# Nanobody substitutions against a bacterial nucleotidyltransferase domain

The target is a bacterial protein containing a nucleotidyltransferase domain. Its site spans strands, loops and helices, with hydrophobic side chains lying beside charged ones. All structures and binding outcomes here are computed predictions, and none comes from an assay.

Target sequence: MVEPNPKYLDEVRSILFNSLPKHSVRIYLFGSWARGKAQRISDIDVGIWPLQALPPAQLSRLREQFEESHIPYPVEIVDLSTVSPEFRERVLKEGILWNDFENASPSPKKL

Starting nanobody: EVQLVESGGGLVQAGGSLRLSCAASGFTVSGKISYWYRQAPGKEREWVAAILSRGRGYYADSVKGRFTISRDNSKNTVYLQMNSLKPEDTAVYYCNVEDYDESTGPRHYWGQGTQVTVSS

Predicted starting complex, target first:
């Protein structure tokens, strides 16, 4: 088993879903945790791609929530709308989408 | 008031090394995402590397294994170590820092660039 205890990923995911407008953002886990290679000191890298603009302070408040949590890993929050297209593409290709619209809507339309 | 100043560019033979610096004033680089980009004449600006707020680096495929991005918070400076330089690395190199203000949201600051020329 190369992945750390998944309860911490569940806690990160819960904070994100409670704090963000989940139908207006896409949330990706990326980096070593997504590749199953996280170590004791590895950051949890989270990419957030807003489908509409977020309030300016929302990411700052989210970062404070992680600092106040019991999660023993640093959580990195990256706004994918402002990064280079190549970096975003890497995150989208190698990351894990956490808010799975496919499970929420079984219609013929794909997401 | 806010300023990024790149330095360390120059003329170097293929196979050589250079270290670029991006010194910030008017804000701190600590805890922010920083980037290096480059632009060769007649080409679009291309992303080279990113350093995340806690120091994890990501690289374009064309430079991976040869370039290293780093940050020294005590000097308020972002670096790009460029090894095994090739003529196709010839470009103006720009640093960019993403800053976030609670009242205005994300902003990107750019330096004026530093020329790197790699001779064959």
């Amino acid at each position: 088993m190369v992945e750390p205890n998944p309860k911490y990923l569940d806690e990160v995911r819960s904070i994100l879903f409670n704090s963000l407008p989940k139908h207006s953002v896409r949330i990706y886990l990326f980096g070593s945790w997504a590749r199953g290679k996280a170590q004791r000191i590895s950051d949890i890298d989270v990419g957030i791609w807003p489908l509409q603009a977020l309030p300016p302070a929302q990411l700052s408040r989210l970062r404070e929530q992680f600092e106040e949590s019991h999660i023993p890993y640093p959580v990195e929050i990256v706004d994918l709308s402002t990064v280079s297209p190549e970096f975003r593409e890497r995150v989208l290709k190698e990351g894990i989408l956490w808010n799975d619209f496919e499970n929420a809507s079984p219609s013929p339309k794909k997401l | 008031e806010v300023q990024l100043v790149e330095s360390g560019g120059g003329l170097v033979q293929a196979g050589g090394s250079l270290r670029l610096s991006c010194a910030a004033s008017g804000f701190t680089v600590s805890g922010k995402i920083s980037y290096w980009y480059r632009q060769a004449p007649g080409k679009e600006r291309e992303w080279v590397a990113a350093i995340l707020s806690r120091g994890r680096g990501y690289y374009a495929d064309s430079v991976k294994g040869r370039f290293t991005i780093s940050r020294d918070n005590s000097k308020n400076t972002v670096y790009l170590q460029m090894n095994s330089l090739k003529p196709e690395d010839t470009a103006v190199y720009y640093c960019n820092v993403e800053d976030y203000d609670e009242s205005t949201g994300p902003r990107h600051y750019w330096g004026q660039g530093t020329q790197v020329t790699v001779s064959s």

Numbering is sequential along each chain and follows no antibody scheme. At the start, the binder's CDR2 covers target F30, D45, E76 and F87, while CDR3 meets T82. Framework residues reach target S84, E86, F87 and R90. Every substitution is in the binder, and each mutant is compared with the working design, the best so far.

## Y35→L + H108→L

Y35 in CDR1 packs against target V83, and H108 in CDR3 rests on T82 and hydrogen-bonds to its backbone. Predicted affinity decreases, and the mutant has no reliable placement. Leucine cannot form that hydrogen bond, but either substitution could be responsible.

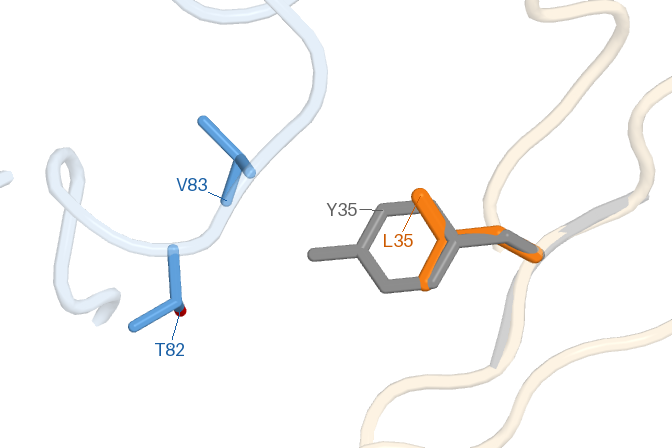
Y35→L, overlaid on the earlier pose, near target T82 and V83, with the old side chain gray, the new one orange and target residues blue. Only one of the repeated predictions is pictured each time, with dashes for its possible hydrogen bonds; the text goes by what most predictions agree on, which may be fewer bonds.

## Y100→L

Y100 in CDR3 only grazes target P56, L59 and S60. Leucine is predicted to be neutral, so the starting design stays. L100 brushes R63 and binder E102 gains packing on P56, while binder W47 and H108 lose packing on S84 and T82, respectively. These small shifts may cancel out.

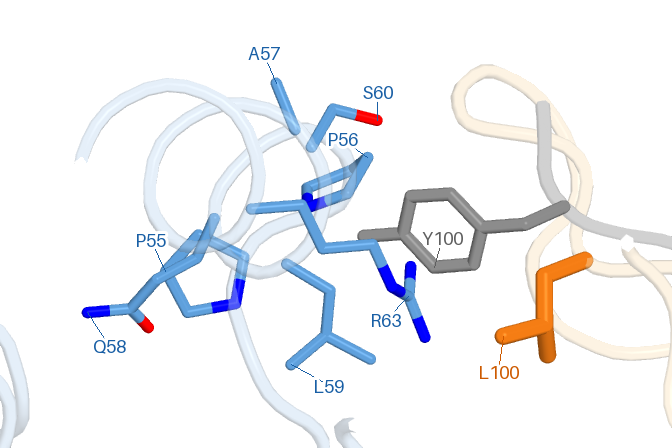
Y100→L beside target P56, L59, S60 and R63.

## S53→G + Y100→F

S53 in CDR2 hydrogen-bonds to target E76 through its backbone and side chain, while Y100 skims the P56 region. The pair is predicted to be deleterious, leaving the binding mode uncertain. Since position 100 tolerates leucine, glycine is the likelier cause, perhaps by loosening CDR2.

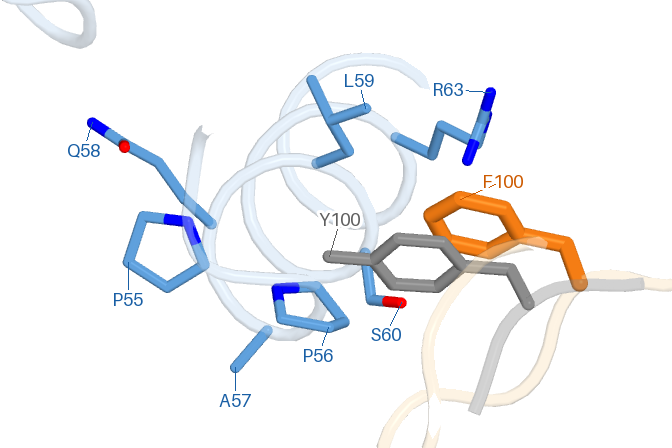
Y100→F near target P56, L59 and S60.

## I33→V

I33 in CDR1 lies against target V78. With valine, predicted affinity decreases and no dependable complex emerges. The side chain is just one carbon shorter, which suggests that this hydrophobic contact needs isoleucine's reach.

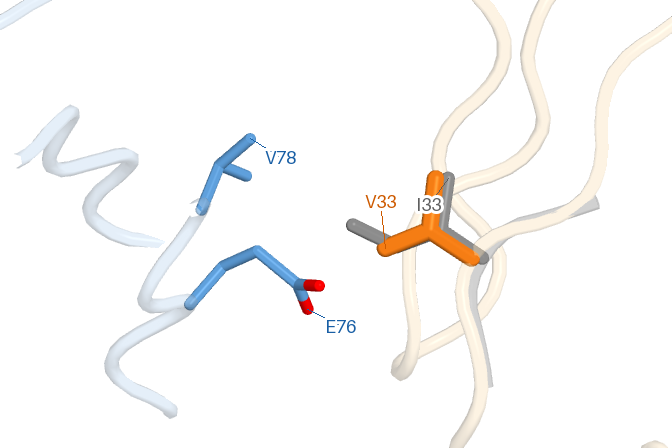
I33→V near target E76 and V78.

## L52→R + Y100→T

L52 in CDR2 nestles among target F30, E76, V78 and F87, whereas Y100 is peripheral. Together the substitutions lower predicted affinity, and the pose is unresolved. Burying arginine's charge in a largely nonpolar patch is the plausible cost, though threonine may contribute.

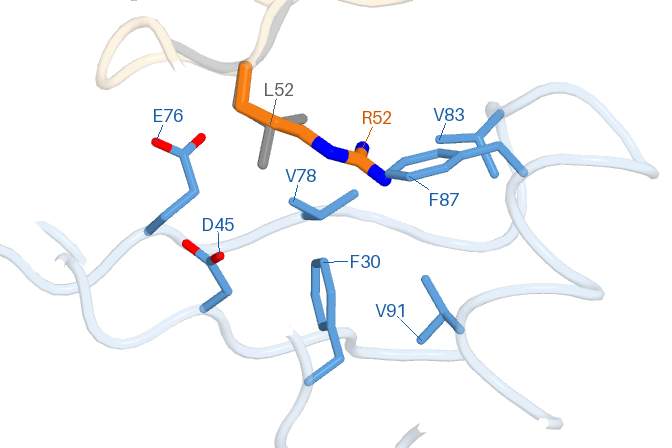
L52→R, overlaid on the earlier pose, among target F30, E76, V78 and F87.

## L52→W

Here L52, with its packing on target F30, E76, V78 and F87, changes alone. Tryptophan is predicted to be deleterious, with no convincing fit to the target. Hydrophobicity alone appears insufficient, probably because the large ring exceeds the available space.

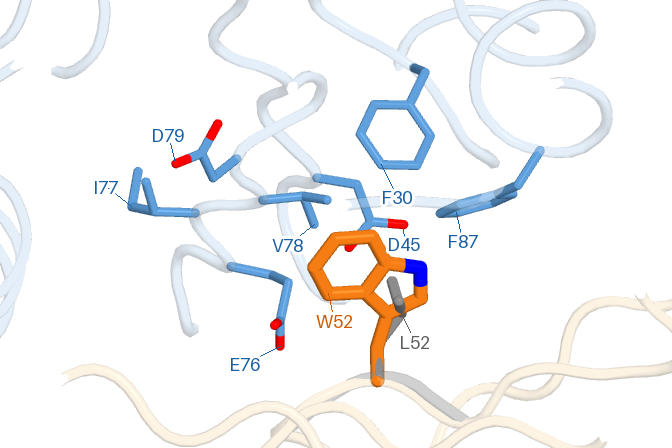
L52→W, overlaid on the earlier pose, among target F30, E76, V78 and F87.

## R54→E

R54 in CDR2 packs on target D43 and P74, and its backbone hydrogen-bonds to E76. Predicted affinity decreases, and the binder's position becomes unclear. Glutamate could keep the backbone bond, so repulsion from acidic D43, D45 and E76 is the likelier explanation.

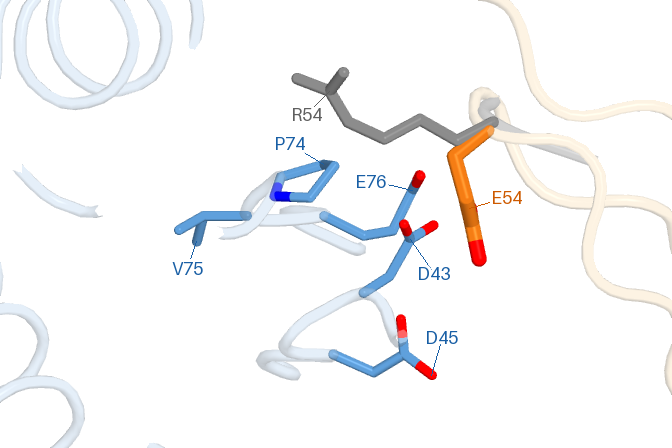
R54→E, overlaid on the earlier pose, near target D43, D45, P74 and E76.

## S53→D

S53 is hydrogen-bonded to target E76. Aspartate here is predicted to be deleterious and yields no trustworthy pose. It would set one carboxylate beside another, a probable source of repulsion.

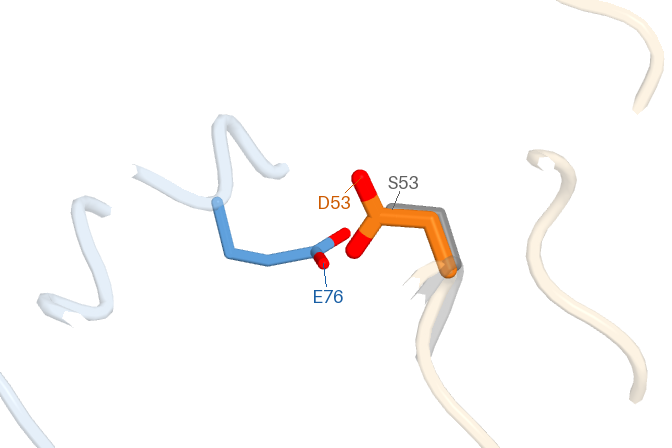
S53→D, overlaid on the earlier pose, beside target E76.

## E98→R

E98 in CDR3 hydrogen-bonds to target T82. Arginine brings a decrease in predicted affinity, without a well-defined complex. A longer, positive side chain may fit poorly against this small polar partner.

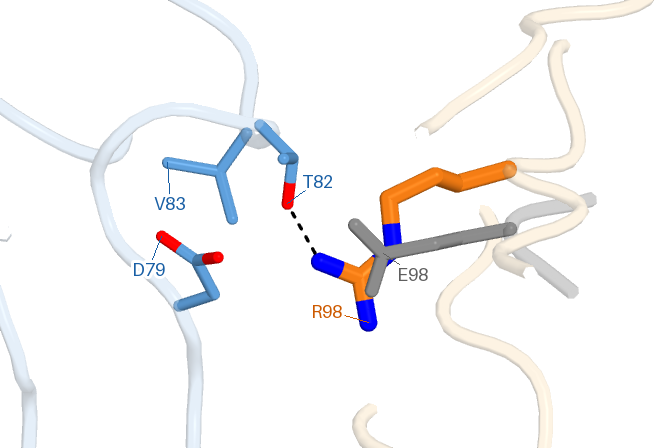
E98→R near target D79, T82 and V83.

## Y58→W + E102→R

Y58 in CDR2 packs on target F30 and F87 and hydrogen-bonds to D45, while E102 in CDR3 hardly reaches P56 and A57. Predicted affinity decreases, and the docking is uncertain. Tryptophan adds bulk and removes the hydroxyl that suits D45, making it the stronger suspect, though neither change is isolated.

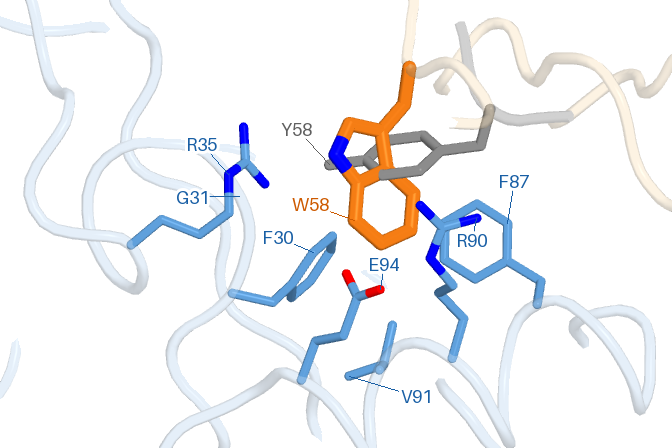
Y58→W near target F30, G31, F87 and R90.

## L52→R + E98→Q

L52 fills the patch around target F30, V78 and F87, and E98 bonds to T82. This combination is predicted to be deleterious, with no settled binding mode. Arginine again puts charge among hydrophobic residues, which could mask any effect of glutamine.

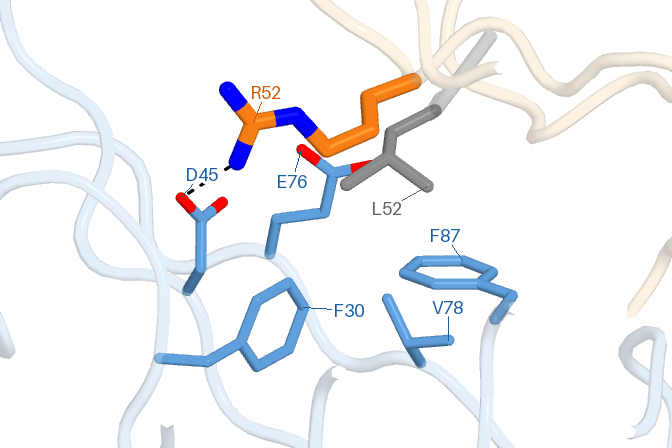
L52→R among target F30, E76, V78 and F87.

## Y35→S + S53→Y

Y35 contacts target V83, and S53 bonds to E76. The mutant's predicted affinity decreases, and it cannot be placed with confidence. Serine may leave a gap at V83, or a rigid ring may crowd E76.

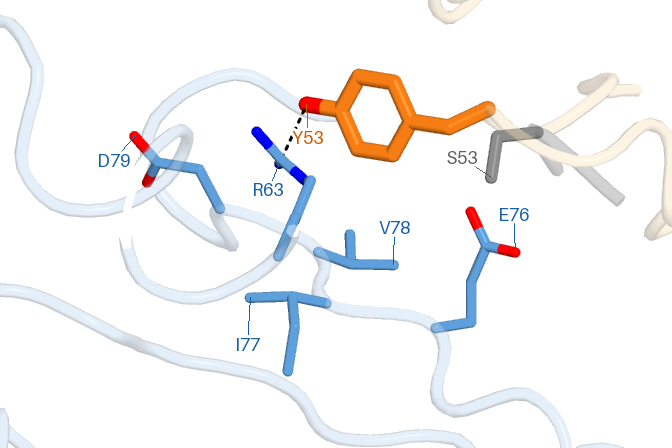
S53→Y near target R63, E76 and V78.

## L52→E

L52 touches target E76 as well as nonpolar F30, V78 and F87. Glutamate is predicted to be deleterious, and no credible pose results. It would bury a charge close to acidic E76 and D45. Taken together, the variants at 52 suggest a need for a medium-sized hydrophobic side chain.

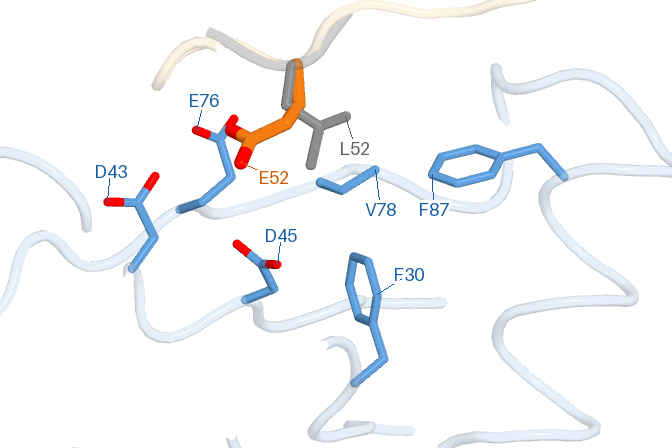
L52→E, overlaid on the earlier pose, near target F30, D45, E76 and F87.

## E98→Q

E98, the hydrogen-bond partner of target T82, now becomes its amide alone. Predicted affinity increases, and this mutant becomes the working design. Q98 keeps the bond and also packs on T82. It probably benefits from keeping glutamate's length without a charge to desolvate. This also points to L52→R as the liability in their earlier pairing.

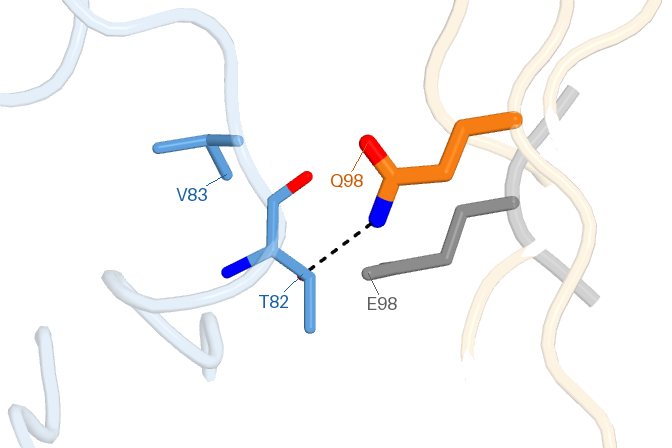
E98→Q beside target T82 and V83.

## S53→R + S103→D

S53 bonds to target E76, while S103 in CDR3 has no steady contact. Predicted affinity increases greatly, and both substitutions carry forward. R53 gives up serine's hydrogen bonds and packs against target R63 despite their like charges. Binder R54 gains a salt bridge with D43, and binder P106 packs on target A53.

A long, flexible cation may suit the acidic surroundings while reaching new surface. D103 makes no lasting contact, but an indirect contribution cannot be excluded.

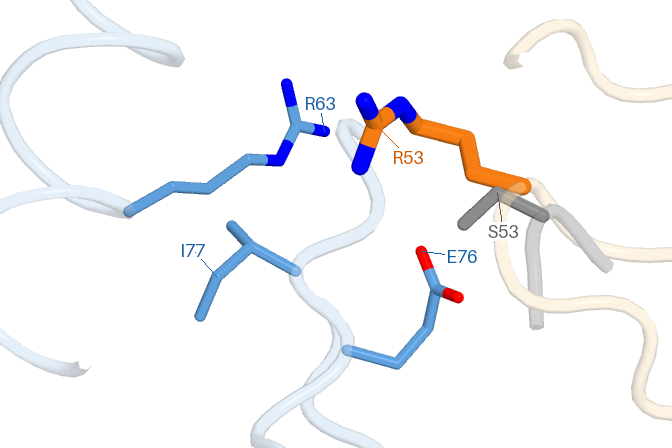
S53→R near target R63, E76 and I77.

## Q98→K

Q98 both packs on target T82 and hydrogen-bonds to it. Lysine is predicted to be strongly deleterious, and the complex loses its defined pose. As with arginine, a long cation seems ill suited to this position.

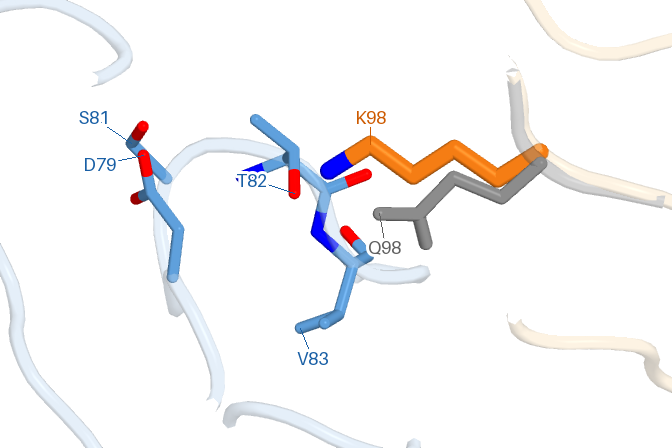
Q98→K, overlaid on the earlier pose, near target D79, T82 and V83.

## R56→Y + Y100→M

R56 in CDR2, initially salt-bridged to target D45, now only skirts S42, D43 and D45. Y100 now packs on target P55 and P56. Predicted affinity decreases sharply. Y56 grazes S32, R35 and D45, M100 packs only on P56, and binder P106 loses target A53. Weaker CDR3 packing may contribute, but these modest changes do not fully explain the drop.

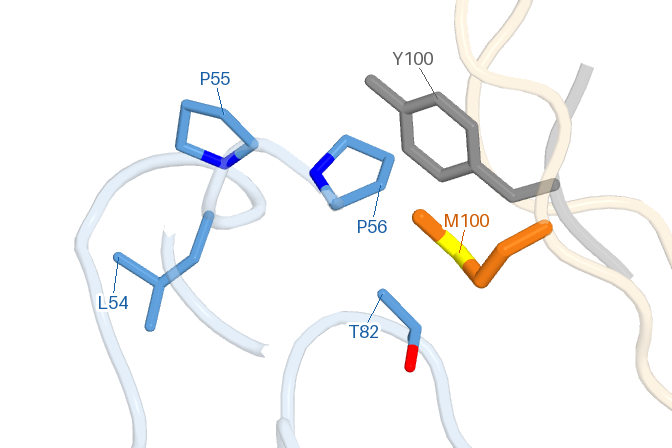
Y100→M near target L54, P55, P56 and T82.

## Q98→N + D99→E

Q98 sits against target T82, and its CDR3 neighbor D99 has no steady partner. The pair is predicted to be strongly deleterious. N98 bonds to the T82 backbone but no longer packs there, and E99 remains unengaged.

Binder L52, Y100 and P106 lose packing on target V78, P56 and A53, respectively. New contacts from binder W47 to F87, R53 to E76 and Y100 to T82 apparently do not compensate. The shorter amide may shift the binder, though E99 could share the blame.

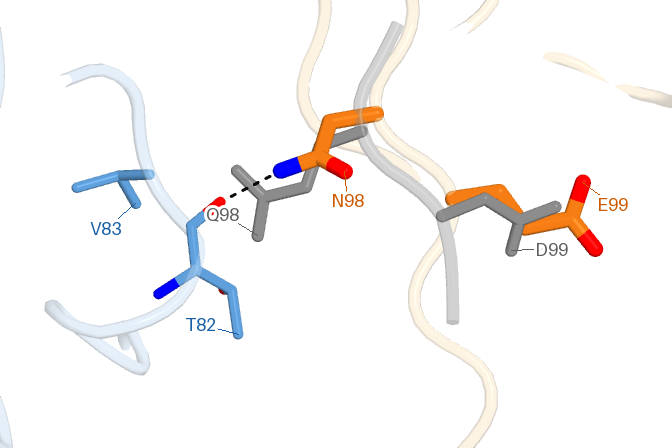
Q98→N + D99→E near target T82 and V83.

## R56→S + D99→T

R56 lies at the fringe of target S42, D43 and D45, and D99 makes no consistent contact. The substitutions are predicted to be beneficial, and both are kept. S56 only brushes D43 and D45, and T99 stays clear of the target. Binder Y35 trades V83 for F87, R54 gains packing on D43, and H108 gains it on S84. The benefit seems indirect, perhaps from a smaller residue at 56 letting the loops settle, and cannot be assigned to either substitution.

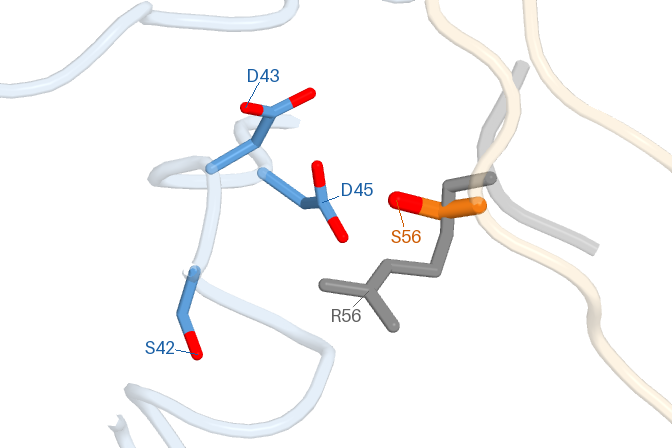
R56→S near target S42, D43 and D45.

## The final design

The best design carries S53→R, R56→S, E98→Q, D99→T and S103→D. Its predicted affinity is far higher than the start's, and its interface is modelled with confidence.

Final nanobody: EVQLVESGGGLVQAGGSLRLSCAASGFTVSGKISYWYRQAPGKEREWVAAILRRGSGYYADSVKGRFTISRDNSKNTVYLQMNSLKPEDTAVYYCNVQTYDEDTGPRHYWGQGTQVTVSS

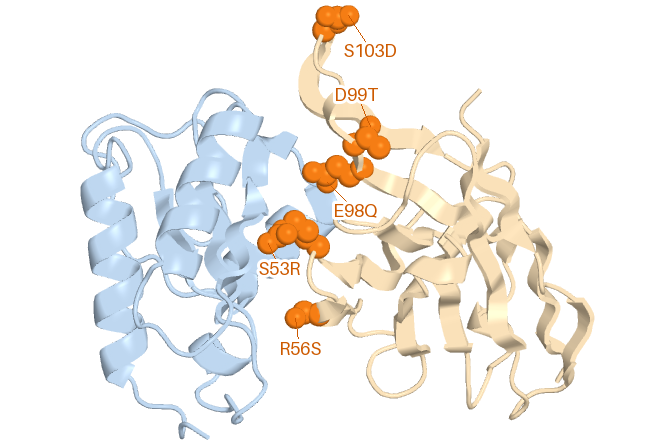
The final complex, with the target pale blue, the binder pale orange and side chains that differ from the start as orange spheres.

## What this target wants from a binder

The predictions favor a snug hydrophobic center. Binder L52 fits against target F30, V78 and F87, and Y58 adds aromatic packing and a hydrogen bond to D45. Binder Y35, W47 and A50 also cover F87, and isoleucine is preferred to valine at 33.

Toward the target's acidic edge, they favor arginines at binder 53 and 54, which in the final model form salt bridges with E76 and D43, respectively. At target T82, they favor a neutral amide of glutamine's length at binder 98, flanked by P106 and H108. Binder Y37 bonds to target S84 and E86, and Y59 and D61 engage R90, although these positions are untested.

The models argue against charge or extra bulk at binder 52, acids at 53 and 54, and long cations at 98. Binder positions 56, 99 and 103 need no firm target contact, and their substitutions are supported only in pairs.